# Nanobody replacements at the interface with a SnoaL-like protein

The target is a SnoaL-like domain-containing protein from Actinomycetes.

Target sequence: MSDVAAILTGMDRHDGARQRTERAAREHVAAFNAHDTARLLAGFTADARWATGQDVFVGTAALADVFDAGLWALDPALEVLSLVVGEDRAAAELRETLTFDGEVRTFTVAVFLDVDGDGLIRRGRVYREGSADLD

Starting nanobody, numbered sequentially along the chain: QVQLVESGGGLVQPGGSLRLSCVASGFTLRYYVMNWFRQAPGKEREFVAGVFVILDITYYADSVKGRFTVSRDDAKNTVYLQMNSLKPEDTGVYYCKRQSSRNKADLWGQGTQVTVSS

Backbone model:
């Protein structure tokens, strides 16, 4: 108990920030896979900026439209392949599956998430590439 | 009044090109998954191409890959299908569709006829 208490009271701000950032990234993926718009948006700041393709969406109302009107129609799923976590930024390699009218398509994507001091995503950016196999 | 209106069909020789347009009214096209389908005489509708603007994703049936390109103009609330190197097998009525995400019926346009005549 005293050793644990000393660790917690002396915990480096960097360790706490990194843990908060990882939690935000993993919660984002979980909420996305649940197709739960309210849960997903709760992980963003009110003025969050999200870039994907050639578009930038600002604010949770715009993001709600993206998810509800279009994205869930593709029955998307994300699998975390790797996750690099800093103090206020996470970068994830993800396997994304989408379904276009019964045809399942798989993409490897990279996402970068900037997380604020409250554990909320303030900026996100998604990159999609055709991929050569590393293995 | 939510609708999709296709245009740009016509008669073309094999190897020719056409560009189809699908104008959306009553909703903002870029938030939705948009598809092109076609139906040849006596056959069922078949998928041709799809686009989800927000993720910058396009997908094509194998039979048209490399020859057809989907594009959009968000200011005009319009999606396009550029059809190059047309073959007689491409003949049919081409439909624009908005894919629904929650067991709602898909929204279909009325179709535009494409005829590739040898």
């Amino acid at each position: 108990m005293s050793d644990v208490a000393a660790i917690l009271t002396g915990m480096d701000r960097h360790d706490g920030a990194r843990q908060r950032t990882e939690r935000a990234a993993r919660e984002h993926v979980a909420a996305f896979n649940a197709h739960d718009t309210a849960r997903l948006l709760a992980g963003f700041t009110a003025d969050a900026r999200w870039a994907t393709g050639q578009d930038v969406f600002v604010g949770t109302a715009a993001l709600a439209d993206v998810f509800d009107a279009g994205l869930w129609a593709l029955d998307p799923a994300l699998e975390v392949l790797s996750l690099v976590v800093g103090e206020d930024r996470a970068a994830a390699e993800l396997r994304e599956t989408l379904t276009f009218d019964g045809e399942v398509r798989t993409f490897t994507v990279a996402v970068f998430l900037d997380v604020d001091g409250d554990g909320l995503i303030r900026r996100g950016r998604v990159y999609r590439e055709g991929s050569a196999d590393l293995d | 009044q939510v609708q999709l209106v296709e245009s740009g069909g016509g008669l073309v020789q094999p190897g020719g090109s056409l560009r189809l347009s699908c104008v959306a009214s009553g909703f903002t096209l870029r938030y939705y998954v948009m598809n092109w389908f076609r139906q040849a005489p006596g056959k069922e509708r078949e998928f041709v191409a799809g686009v989800f603007v927000i993720l910058d994703i396009t997908y094509y049936a194998d039979s048209v890959k490399g020859r057809f390109t989907v594009s959009r103009d968000d200011a005009k609330n319009t999606v396009y299908l550029q059809m190059n190197s047309l073959k007689p097998e491409d003949t049919g009525v081409y439909y624009c569709k908005r894919q629904s995400s929650r067991n709602k019926a898909d929204l279909w346009g009325q179709g535009t006829q494409v005829t590739v005549s040898s």

All structures and binding outcomes described here come from calculation, and none has been measured.

## Contacts of the three binding loops

The first candidate changes the binder's Asp56 to Ser and Gln99 to Trp, and is predicted to weaken binding. In the starting design, Asp56 in CDR2 only grazes target Gly53, while Gln99 in CDR3 hydrogen bonds to the backbone of target Ala73. The candidate cannot be placed reliably on the target, so its contacts are unknown. The bulky indole may fit poorly where the amide sat, but its effect cannot be separated from that of the serine.

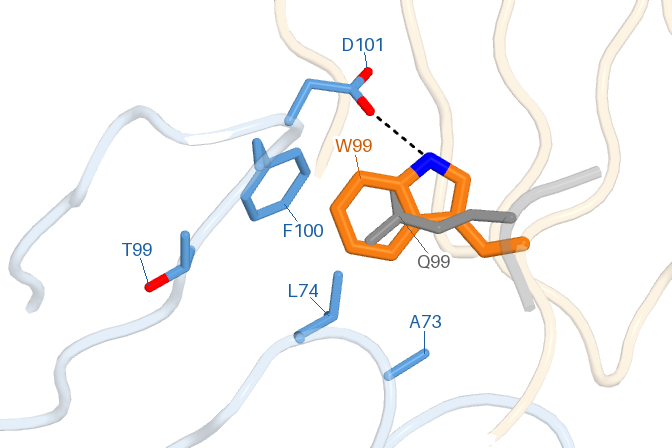
Gln99 to Trp near target Ala73, Leu74 and Asp101, with the old side chain in gray, the new one in orange and target residues in blue. In every panel, a dashed line is a polar contact in that particular model; some don't hold up in repeat predictions, and the text doesn't count them.

Val33 to Gly with Ile54 to Tyr is strongly disfavored by the calculation. Val33 in CDR1 originally rests against target Leu74 and Phe100, and Ile54 in CDR2 against target Phe57 and Val66. Again the modelled complex is too uncertain to read. Removing one hydrophobic side chain and enlarging another could each disturb the fit.

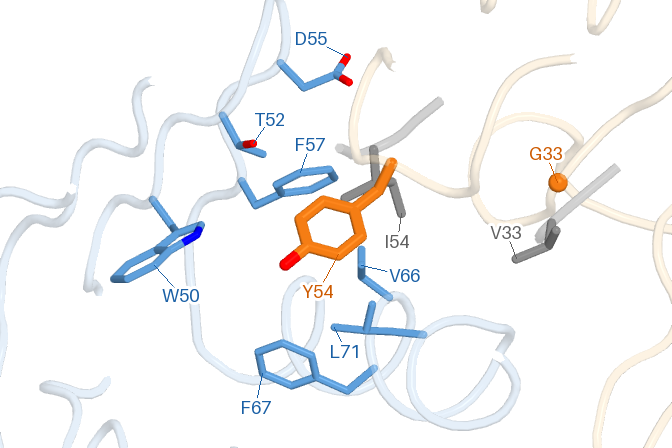
Ile54 to Tyr and Val33 to Gly, with target Phe57, Val66 and Leu71 among the residues shown.

Ser101 to Phe, in CDR3, leaves predicted binding about the same. The serine skims the target helix at Asp68, Ala69 and Ala73, whereas the ring lies against target Trp72 and Ala73. Binder Gln99 also gains contact with target Asp101, but contacts with target Val66, Ala69 and Arg128 disappear, possibly canceling the benefit. The starting design remains the running best.

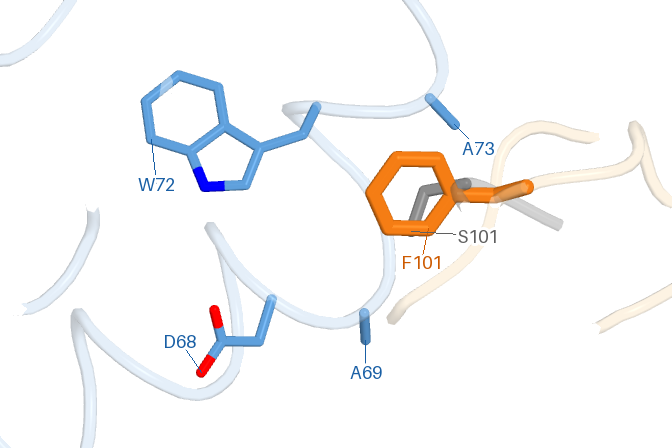
Ser101 to Phe beside target Asp68, Ala69, Trp72 and Ala73.

The pairing of Tyr31 to Leu and Val53 to Ile is computed to be favorable and becomes the running best. Leu31 in CDR1 retains the backbone-to-backbone hydrogen bond with target Gly70 but gives up the tyrosine's packing against target Asp65 and Val66. Val53 in CDR2 only brushes target Asp55, and Ile53 has no consistent partner. Binder Gln99 gains a hydrogen bond to the backbone of target Thr99, although binder Asp106 approaches the like charge of target Asp101. These mixed changes do not clearly explain the gain.

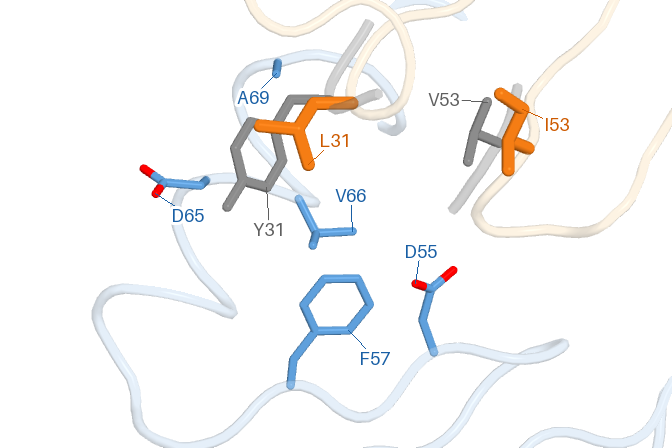
Tyr31 to Leu and Val53 to Ile, with target Asp55, Phe57, Asp65 and Val66.

## CDR2 and the neighboring CDR1

Ile57 to Asp together with Tyr59 to Met, both in CDR2, is disfavored by the calculation. Ile57 lies against target Phe100, Phe107 and Arg128; the aspartate forms a salt bridge with that arginine but leaves both rings. Met59 preserves the tyrosine's contact with target Phe100 and Arg105, without its hydrogen bonds to target Glu103 and Arg105. One new ion pair apparently does not repay the lost nonpolar contact and hydrogen bonding.

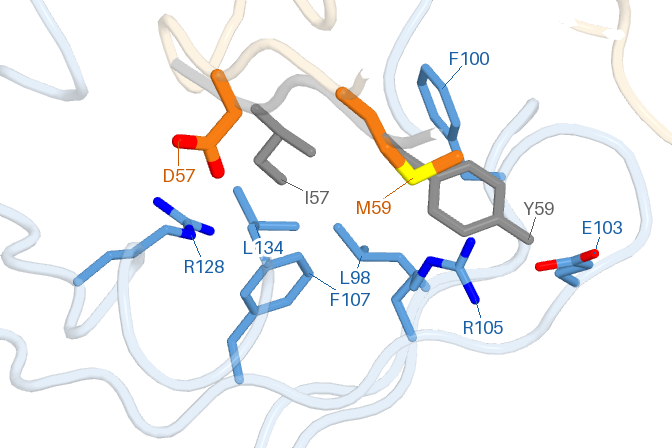
Ile57 to Asp and Tyr59 to Met, facing target Phe100, Glu103, Arg105, Phe107 and Arg128.

A candidate carrying Tyr32 to Phe and Ile54 to Thr is predicted to weaken binding. In CDR1, either ring at position 32 rests on target Ala69. Thr54 still meets target Phe57 and adds Val66, but the backbone hydrogen bond from Ile54 to target Thr52 is gone. A small polar side chain may suit this hydrophobic patch less well, though the missing tyrosine hydroxyl could also matter.

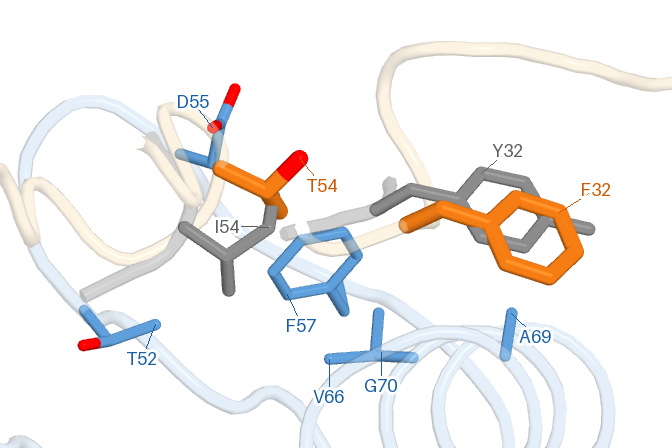
Ile54 to Thr and Tyr32 to Phe, with target Thr52, Phe57, Val66 and Ala69.

Predicted binding is essentially unchanged by Leu31 to Met with Thr58 to Leu. The flexible methionine keeps the backbone bond to target Gly70 and reaches target Asp65 and Val66. Position 58 in CDR2 has no lasting target contact with either side chain. Meanwhile, binder Ile54 loses its hydrogen bond to target Thr52 and binder Leu55 leaves target Leu71, which may offset the gain. Neither replacement is retained.

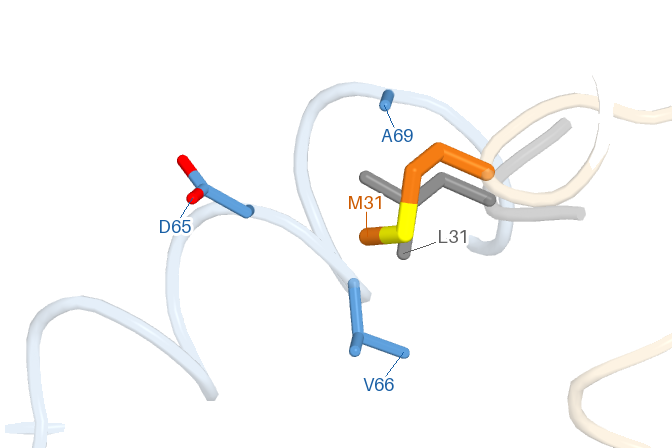
Leu31 to Met beside target Asp65, Val66 and Ala69.

Leu31 to Arg combined with Phe52 to Gly is computed to be highly unfavorable. In the running best, Phe52 in CDR2 covers Gly70, Leu71 and Leu74 of the target helix, and the backbone of Leu31 bonds to that same Gly70. No dependable binding geometry emerges for the candidate. Stripping the ring from a hydrophobic surface is a plausible cause, but the new charge at position 31 may contribute.

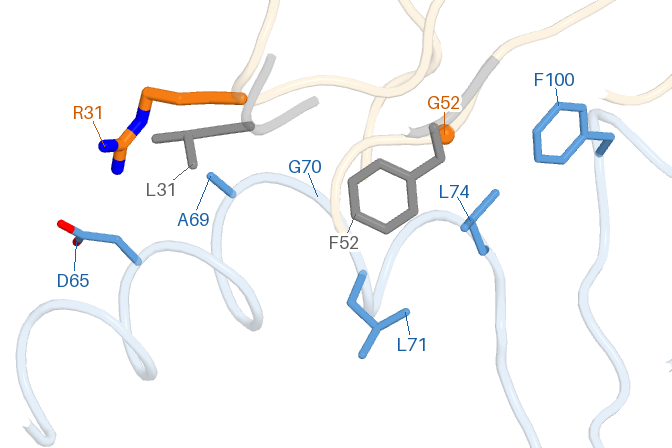
Leu31 to Arg and Phe52 to Gly, with target Asp65, Gly70, Leu71 and Leu74.

## The target surface around Phe57

Ile54 to Leu with Gln99 to Lys is predicted to strengthen binding, and both replacements enter the running best. Leu54 gives up the backbone hydrogen bond to target Thr52 and lies against target Asp55 as well as Phe57. Lys99 trades the glutamine's hydrogen bonds to the backbones of target Ala73 and Thr99 for packing against Ala73. Binder Leu31 now reaches target Phe57 too, and framework Phe47 takes over from Phe37 against target Asp101. Better nonpolar fit may underlie the gain, but neither replacement can be credited alone.

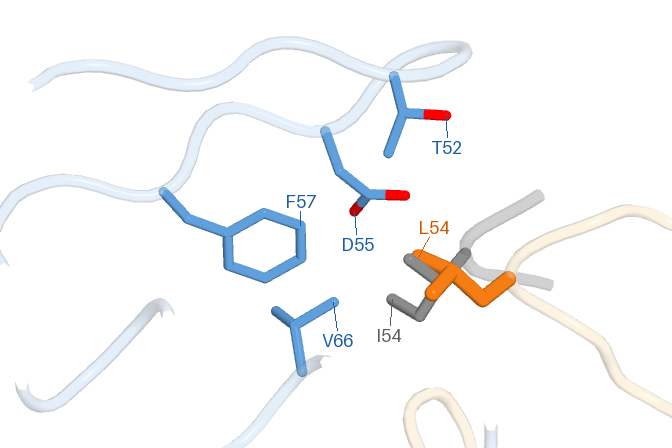
Ile54 to Leu among target Thr52, Asp55, Phe57 and Val66.

On its own, Leu54 to Phe is strongly disfavored by the calculation. The ring touches target Thr52, Phe57 and Val66, but the leucine's contact with target Asp55 is lost and binder Val33 parts from target Gly70. A rigid aromatic group may be too large to sit here without displacing the neighboring loop. That reading also fits the earlier candidate containing Tyr54.

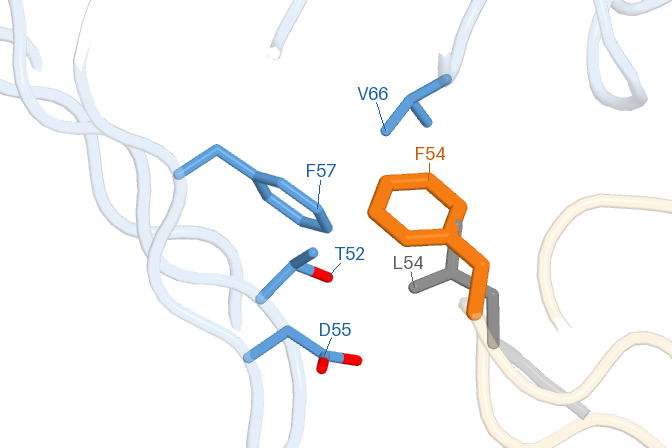
Leu54 to Phe among target Thr52, Asp55, Phe57 and Val66.

## The regions around target Phe100 and Trp72

Tyr59 to Trp with Arg102 to His is computed to be roughly neutral and is not carried forward. Trp59 maintains the tyrosine's contact with target Phe100 and adds a hydrogen bond to target Asp101, as does binder Asn35. In CDR3, Arg102 hydrogen bonds to the backbone of target His35, whereas the shorter histidine only skirts target His35, Asp68 and Trp72. Gains and losses may balance.

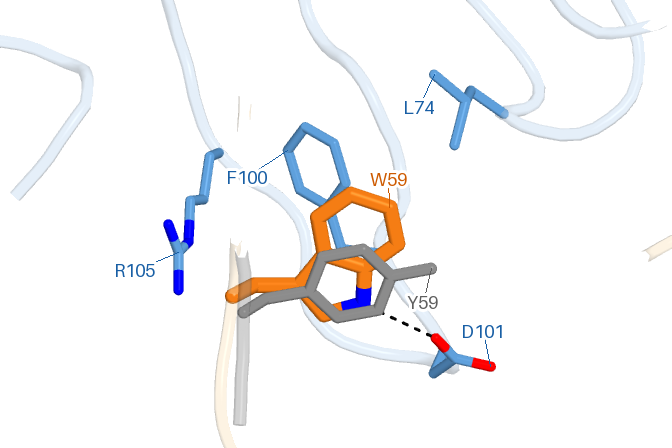
Tyr59 to Trp near target Leu74, Phe100, Asp101 and Arg105.

The calculation is largely indifferent to Ser101 to Gly, so the serine stays. In the running best it lies against target Trp72 and Ala73; glycine has only fleeting contact with the helix, while binder Leu31 picks up target Asp65. Since phenylalanine was also neutral in an earlier background, this side chain seems to contribute little.

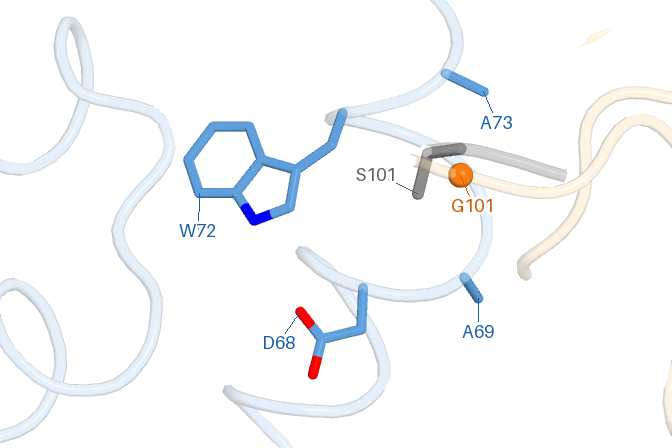
Ser101 to Gly beside target Asp68, Ala69, Trp72 and Ala73.

The single replacement Tyr59 to Val is predicted to weaken binding. Both side chains touch target Phe100, and the candidate even gains a salt bridge between binder Lys99 and target Asp101, so the contacts alone do not account for the decline. A broad ring may cover Phe100 better than a short branched group, consistent with the neutral candidate containing Trp59 and the disfavored one containing Met59.

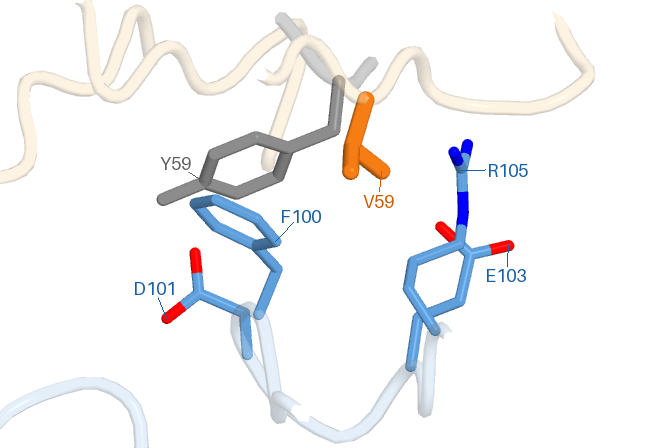
Tyr59 to Val near target Phe100, Asp101, Glu103 and Arg105.

## CDR1 and CDR3

Arg30 to His, in CDR1, makes little difference to predicted binding. The arginine's salt bridge with target Asp55 gives way to a hydrogen bond and close contact with the same residue, and binder Leu31 gains target Asp65 and Val66. A polar partner for Asp55 may suffice without a full positive charge. The running best keeps Arg30.

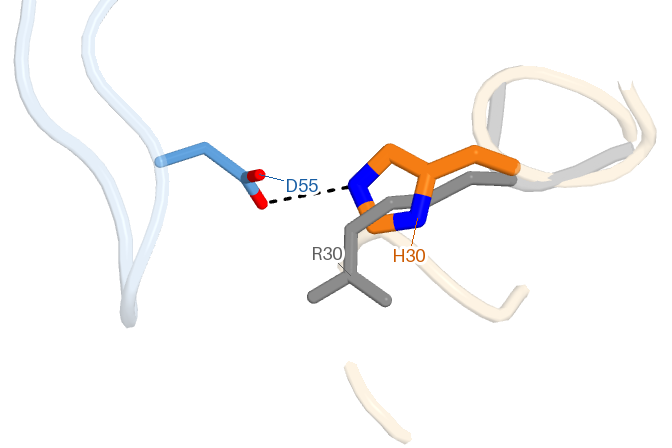
Arg30 to His next to target Asp55.

Asn103 to Pro is favored by the calculation and joins the running best. Neither residue at this CDR3 position maintains contact with the target. Binder Leu31 gains target Asp65 and Val66, but it also does so in the neutral His30 candidate, so this is unlikely to be the whole explanation. Proline restricts backbone rotation and may help hold the loop in a shape suited to binding.

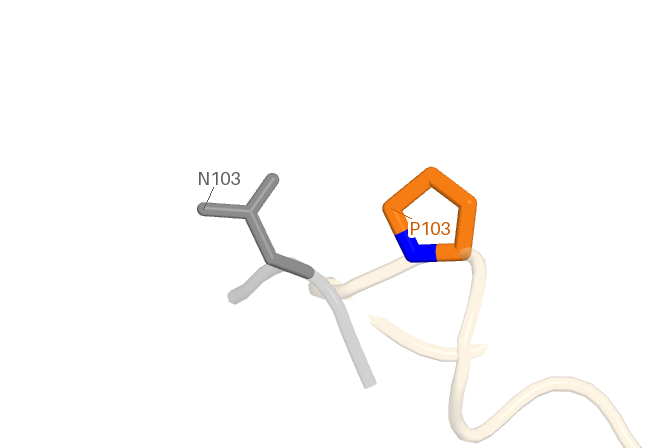
Asn103 to Pro, with the old binder laid onto the new pose and no target residue near enough to be drawn.

Leu31 to Gln with Ile57 to Leu is predicted to weaken binding sharply. Gln31 keeps the backbone bond to target Gly70 but loses the leucine's contacts with target Phe57, Asp65 and Val66. Leu57 preserves the isoleucine's contacts with target Phe100 and Phe107 and adds Leu134, while the backbone hydrogen bond from binder Thr58 to target Arg105 disappears. The polar glutamine is a likely contributor, although altered branching at position 57 could share the responsibility.

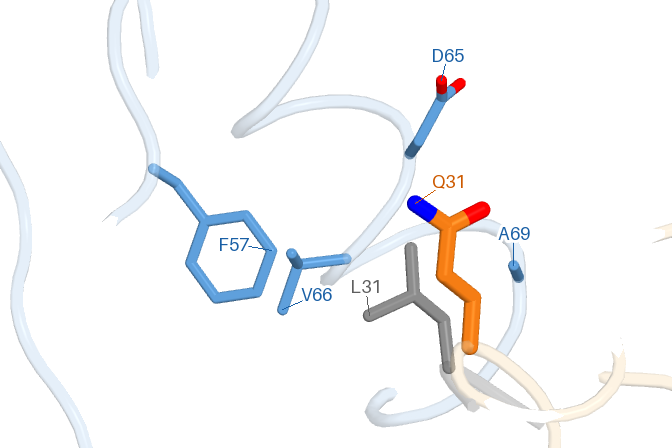
Leu31 to Gln beside target Phe57, Asp65, Val66 and Ala69.

Tyr32 to Leu with Ser100 to Gln is computed to be unfavorable. Leu32 rests on target Ala69 as the tyrosine does. In CDR3, Ser100 grazes target Ala73, and the glutamine reaches Ala69 as well, just as lightly. Binder Leu31 gains contact with target Ala69 but loses its backbone hydrogen bond to Gly70, suggesting that CDR1 has shifted along the helix at some cost. Neither replacement is kept.

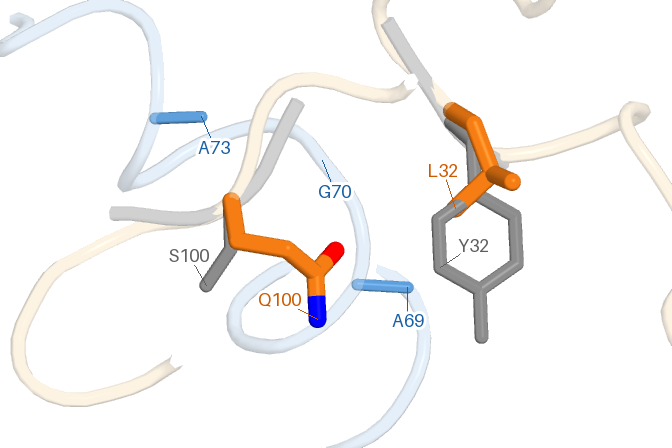
Tyr32 to Leu and Ser100 to Gln, with target Ala69, Gly70 and Ala73.

## What the target wants from a binder

The best design overall carries Tyr31 to Leu, Val53 to Ile, Ile54 to Leu, Gln99 to Lys and Asn103 to Pro. It is strongly favored over the start by the calculation, and its interface is modelled with confidence.

Final sequence: QVQLVESGGGLVQPGGSLRLSCVASGFTLRLYVMNWFRQAPGKEREFVAGVFILLDITYYADSVKGRFTVSRDDAKNTVYLQMNSLKPEDTGVYYCKRKSSRPKADLWGQGTQVTVSS

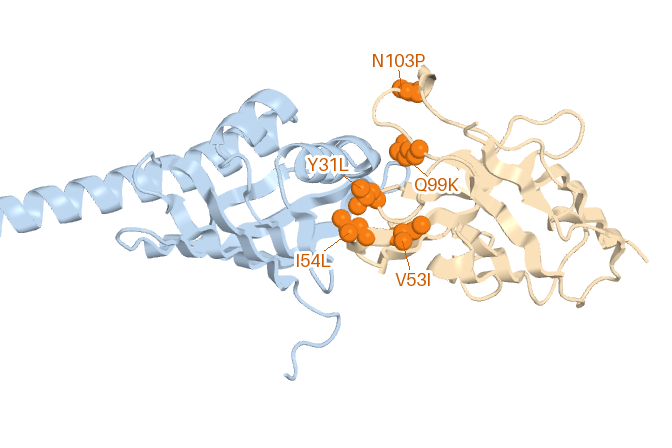
The whole final complex, with the target in pale blue, the binder in pale orange and side chains that differ from the start as orange spheres.

The predictions favor nonpolar side chains of well-matched size. Binder Leu31 and Leu54 meet at target Phe57, with the backbone of position 31 bonded to target Gly70. Binder Tyr32, Val33 and Phe52 cover the target helix at Ala69, Gly70, Leu71 and Leu74, and Lys99 rests against target Ala73. Binder Ile57 lies on target Phe100 and Phe107, supported by a large aromatic at position 59. A polar partner for target Asp55 at position 30 and a proline at position 103 complete the favored pattern, while position 101 tolerates very different sizes.

Single replacements argue against phenylalanine at binder position 54 and valine at 59. Paired replacements argue, less decisively, against glycine at 33 or 52, polar side chains at 31, 54 or 57, tryptophan at 99 and giving up Tyr32. An added salt bridge or ring contact does not by itself ensure stronger predicted binding.